Antibody Fv variants against a Leptospiraceae aspartyl protease

Target, an aspartyl protease from Leptospiraceae: MGKIMQAAQVINYADTLAQKKLAELTVDFLVDTGAAMLCMPIDLIEKLGLTERSRREVITANGKVQRRVFSPVRIIVNDRDADMNVMELPIGTPPQMGYLVLETLDLYPDPKNQRLTGNPAHDGKMVVDLL

Starting Fv, numbered sequentially along each chain: VH: QITLKESGPTLVKPTQTLTLTCTVSGFSLTDVKVNWIRQPPGKALEWLGVIKTDGSKYYNAAFMSRLTITKDNSKNQVVLTMNNMDPVDTATYYCARGDKDLPGGALEYWGQGTLVTVSS VL: DIQMTQSPSSLSASVGDRVTITCKASQDFFISLAWYQQKPGKAPKLLIYDAVNRATGVPDRFSGSGYGTDFTFTISSLQPEDIATYFCQQYNFKPLTFGQGTKLEIK

Nothing was measured here, and all structures and outcomes are computed predictions.

Following light Ile31Met/Asn53Leu, the target was predicted to be bound better than by the starting design, and this variant became the reference. Light Met31, in CDR-L1, lay against target Tyr13 and Leu17, as isoleucine had. In CDR-L2, Asn53 had only grazed target Thr16, and leucine made no lasting contact. Light Phe30 meanwhile left target Tyr13 and Ala14 for Met84 and Asn85. The flexible methionine may have let its neighbor settle onto that strand, but neither change was tried alone.

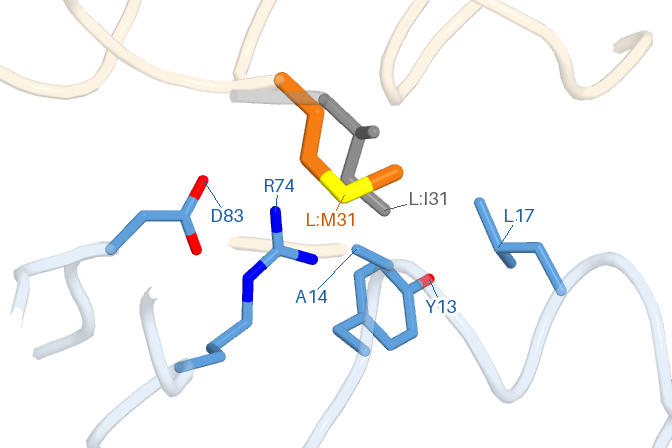
Light Ile31Met near target Tyr13, Ala14 and Leu17, with the old side chain gray, the new one orange and target residues blue. In every panel, a dashed line is a polar contact in that particular model; the text follows the consensus of the predictions, so the two can differ.

The binder with light Val52Phe was expected to bind less avidly than the reference. Valine at this CDR-L2 position had rested against target Leu17, whereas phenylalanine only skimmed Tyr13, Thr16 and Leu17. The ring was probably too bulky to sit where valine had, so its extra hydrophobic surface went unused.

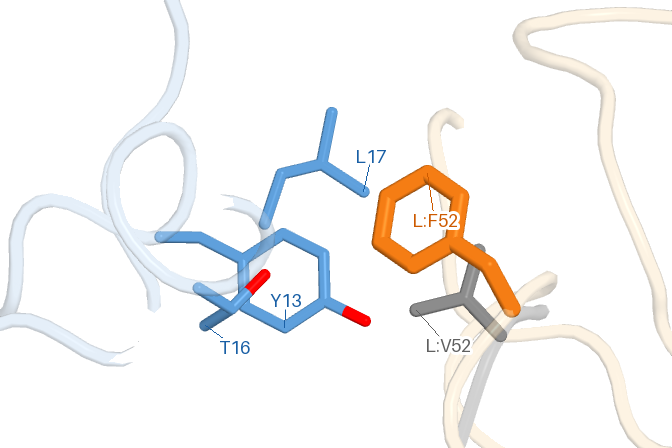
Light Val52Phe with target Tyr13, Thr16 and Leu17.

All told, the heavy Gly104Pro/light Lys94Arg variant was modelled as binding far more weakly than the reference. Heavy Gly104, in CDR-H3, had made a backbone hydrogen bond to target Asp81, and light Lys94, in CDR-L3, had been in marginal contact with target Thr104 and Asp106. The variant could not be placed reliably, so its contacts were unknown. Proline restricts the backbone and lacks an amide hydrogen, which could have disturbed CDR-H3, but the arginine may also have contributed.

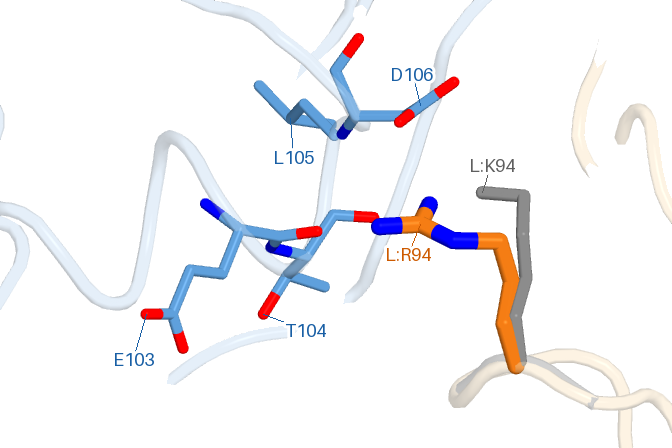
Light Lys94Arg laid onto the reference pose, beside target Thr104 and Asp106.

With heavy Pro103Gln, binding was expected to fall sharply relative to the reference. The CDR-H3 proline had leaned on Arg74, in a target strand, while glutamine met Ile76 instead. Heavy Tyr59 also lost target His122, and heavy Met64 picked up target Lys125. These distant effects suggested that the rigid proline helped set both the loop's shape and the seating of the heavy chain.

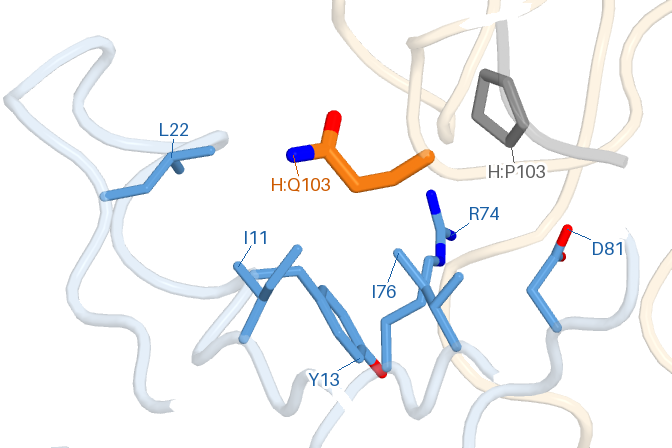
Heavy Pro103Gln with target Arg74, Ile76 and Asp81.

The light Asn92Gln variant was set against the reference, and its predicted binding was far inferior. Asn92, in CDR-L3, had fitted against target Ala82 and Asp83 and hydrogen bonded to the Asp83 backbone. No dependable complex emerged with glutamine. A bond to a strand backbone leaves little freedom in distance or angle, so the extra methylene may have been hard to accommodate.

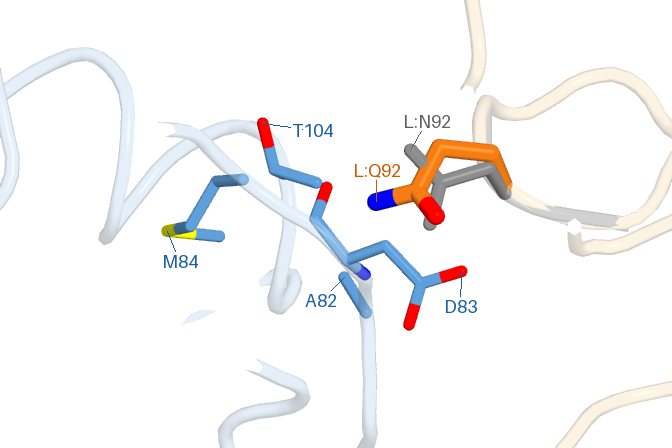
Light Asn92Gln overlaid on the reference pose, near target Ala82, Asp83 and Met84.

On heavy Lys52Tyr, computed binding went up by a large margin, and the change was carried forward into a new reference. The CDR-H2 lysine had formed a salt bridge with target Asp106 but also pressed against target Arg80, bringing like charges together. Tyrosine lay against Asp79, Arg80 and Asp106 and hydrogen bonded to Asp106. A neutral ring with a polar tip probably suited this patch of mixed charge because it removed the repulsion, added packing and still gave the aspartate a partner.

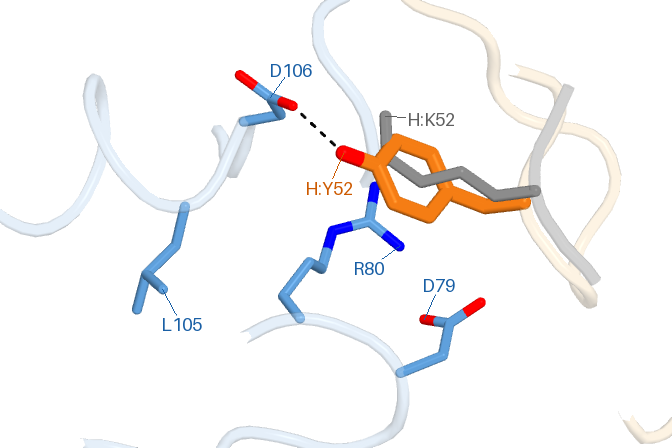
Heavy Lys52Tyr among target Asp79, Arg80 and Asp106.

Following light Asn92Gln, now made on the new reference, the target was predicted to be bound worse. This time glutamine kept both the packing on target Asp83 and the hydrogen bond to its backbone. The losses lay elsewhere: light Phe30 left target Met84, and light Asp50 lost its hydrogen bond and packing with target Tyr13. The longer side chain seemed to keep its own bond at the cost of displacing other parts of the light chain.

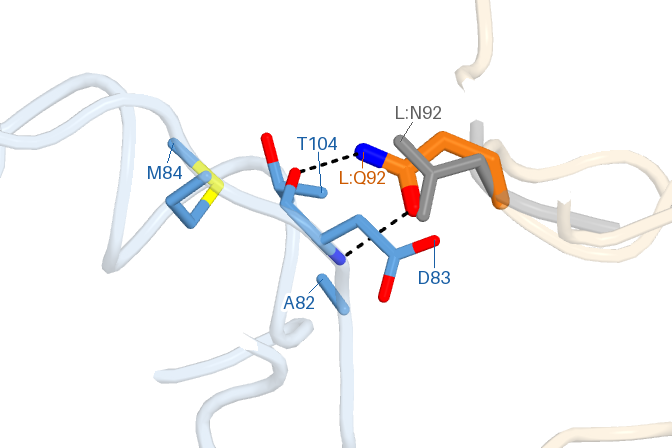
Light Asn92Gln with target Ala82, Asp83 and Met84.

The binder with heavy Tyr59Ser/Gly104Asn was expected to bind about as avidly as the reference, which was retained. Heavy Tyr59 had held the helical target residue His122 through packing and a backbone hydrogen bond. Serine made no stable contact, and heavy Met64 lost His122 too. Heavy Asn104 only brushed target Arg74 and Asp81, much as glycine had brushed Asp81. A new salt bridge from heavy Asp54 to target Arg80 and a backbone hydrogen bond from heavy Pro103 to target Arg74 may have offset the losses.

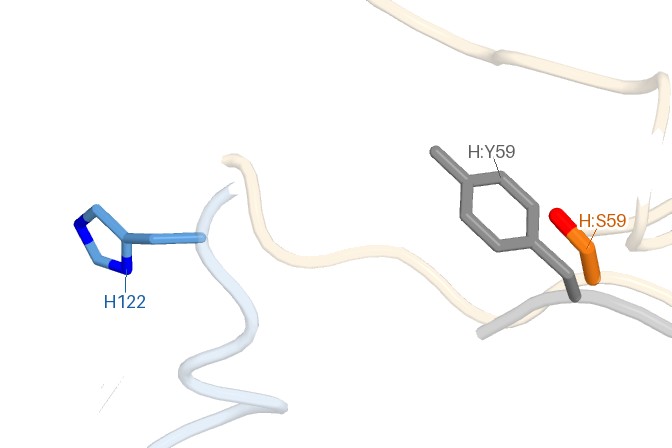
Heavy Tyr59Ser beside target His122.

Overall, the heavy Tyr52Thr/light Asn92Tyr variant was predicted to bind much more weakly than the reference. It replaced both the ring that covered target Asp79, Arg80 and Asp106 and the amide that bonded to the Asp83 backbone, and no trustworthy placement resulted. Threonine may have been too short for the first site and tyrosine too large for the second, though their shares of the loss could not be separated.

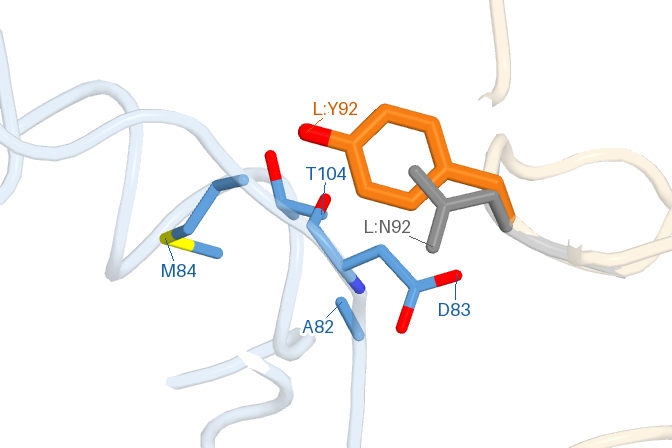
Light Asn92Tyr superposed on the reference pose, near target Ala82, Asp83 and Met84.

With light Lys94Tyr, binding was expected to decrease relative to the reference. In this reference, light Lys94 formed a salt bridge with target Asp106, and tyrosine reduced that to an uncharged contact. Heavy Tyr52 also lost its packing against Asp106, and light Asp50 its hydrogen bond to target Tyr13. The aspartate appeared to be better served by a positive charge from this side than by a second ring.

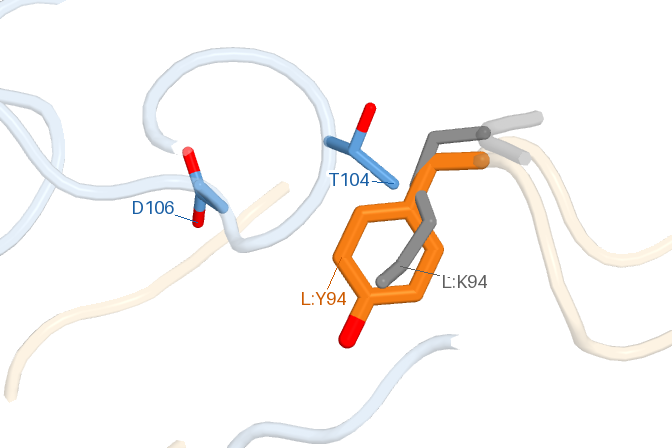
Light Lys94Tyr with target Thr104 and Asp106.

Set against the reference, the heavy Lys33Asp/light Val52Ile variant had greatly inferior computed binding. Heavy Lys33, in CDR-H1, had hydrogen bonded to the backbone of target Asp79, and aspartate instead put a negative charge beside that acidic residue. Heavy Tyr52 lost its packing with target Asp79 and Asp106, and light Phe30 with target Met84. Light Ile52 kept target Leu17 and added Thr16. Charge repulsion was therefore the likelier cause, although it was not isolated.

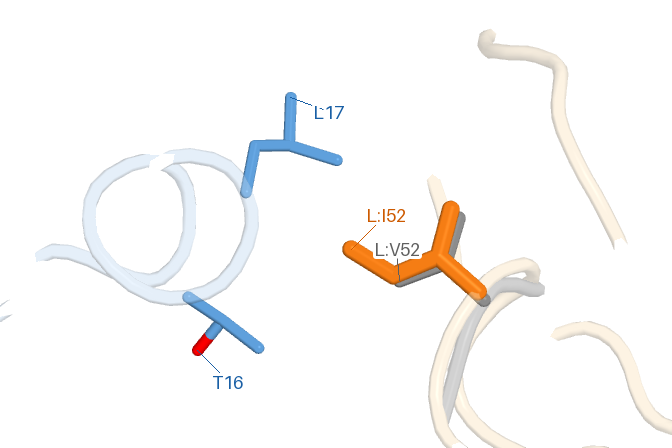
Light Val52Ile with target Thr16 and Leu17.

For light Val52Met/Asn92Val, predicted binding went down steeply from the reference. Methionine still reached target Leu17. Light Val92, whose side chain cannot hydrogen bond, gave up target Asp83 and sat against Ala82. Light Phe30 came away from target Met84 and Asn85, and light Asp50 lost its bond to target Tyr13. The resemblance to the losses with light Asn92Gln pointed to position 92, without clearing the methionine.

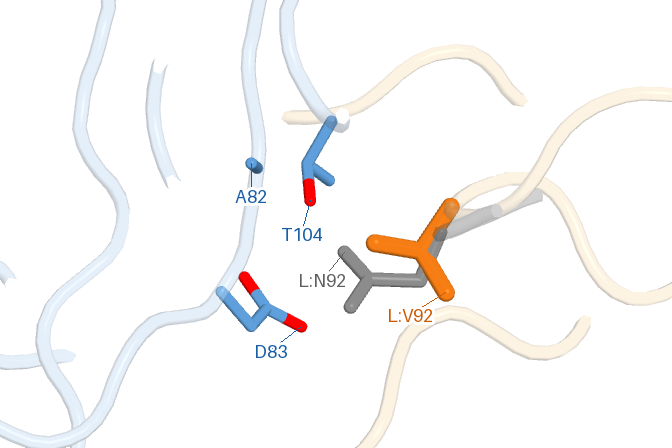
Light Asn92Val with target Ala82, Asp83 and Thr104.

Following light Phe30Tyr, the target was predicted to be bound about as well as by the reference, and the change was not kept. Either CDR-L1 ring lay across target Pro72, Asp83, Met84 and Asn85, and the hydroxyl added a hydrogen bond to Asn85. That bond may only have repaid the cost of taking the polar groups out of water.

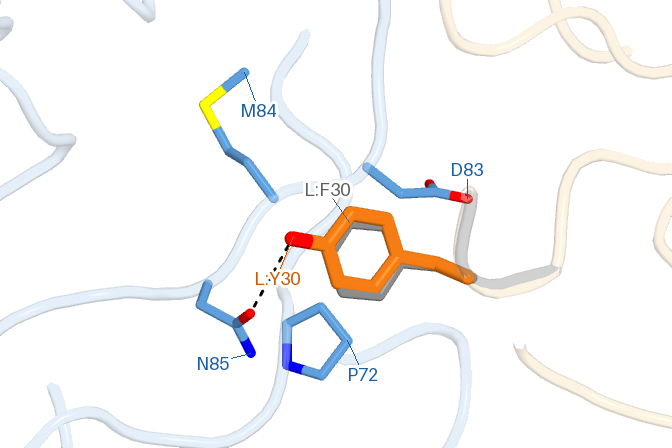
Light Phe30Tyr with target Pro72, Asp83, Met84 and Asn85.

The binder with heavy Asp54Trp/Gly104Leu was expected to bind far less avidly than the reference. Heavy Asp54 and Gly104 had made only glancing contact with target Arg80 and Asp81, respectively. In the variant the binder shifted, leaving tryptophan against target Lys47 and leucine just reaching Glu46. Light Phe30 lost target Met84, and target Tyr13 lost its packing with light Met31 and its bond to light Asp50. One or both bulky residues probably did not fit the original arrangement, so sparse contact had not necessarily meant spare room.

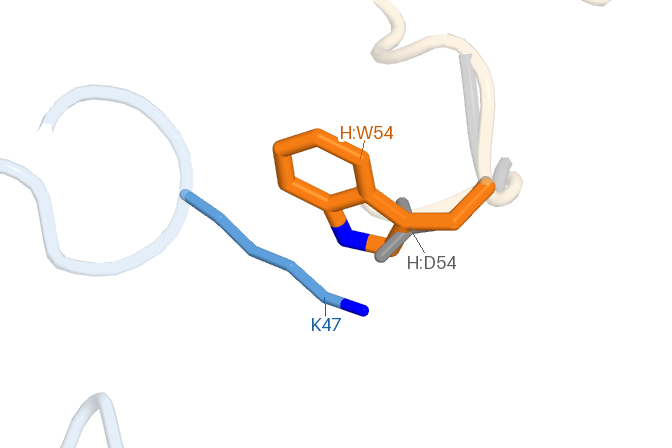
Heavy Asp54Trp near target Lys47, with the reference binder laid onto the new pose.

The best design overall carried light Ile31Met/Asn53Leu and heavy Lys52Tyr. It was predicted to bind far better than the start, with a confidently modelled interface.

Final design: VH: QITLKESGPTLVKPTQTLTLTCTVSGFSLTDVKVNWIRQPPGKALEWLGVIYTDGSKYYNAAFMSRLTITKDNSKNQVVLTMNNMDPVDTATYYCARGDKDLPGGALEYWGQGTLVTVSS VL: DIQMTQSPSSLSASVGDRVTITCKASQDFFMSLAWYQQKPGKAPKLLIYDAVLRATGVPDRFSGSGYGTDFTFTISSLQPEDIATYFCQQYNFKPLTFGQGTKLEIK

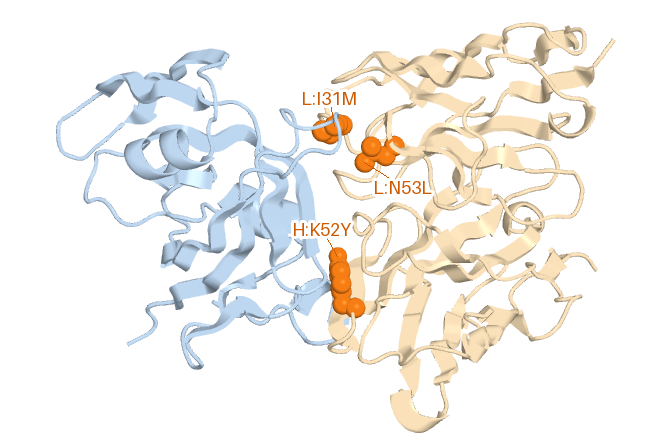
The whole final complex, with the target pale blue, the binder pale orange and side chains that differ from the start as orange spheres.

On the heavy chain, the predictions favored a neutral aromatic residue able to hydrogen bond at position 52, where tyrosine spanned target Asp79, Arg80 and Asp106. Around it, heavy Lys33 and Thr53 hydrogen bonded to target Asp79, and light Lys94 supplied a positive charge for target Asp106. Proline was preferred at heavy 103, against target Arg74. Heavy Tyr58, Tyr59 and Met64 covered target His122, although Tyr59 was dispensable in one paired variant.

On the light chain, they favored the short amide of Asn92 at the target Asp83 backbone and either phenylalanine or tyrosine at position 30, over the same strand. Aliphatic side chains, Met31 and Val52, suited the target loop bearing Tyr13 and Leu17, and light Asp50 linked target Tyr13 and Arg74. The predictions disfavored rings at light 52 and 94 and even a slightly longer amide at light 92. On the less certain evidence of paired changes, they also argued against an acid at heavy 33, proline at heavy 104, and bulky hydrophobic residues at heavy 54 and 104.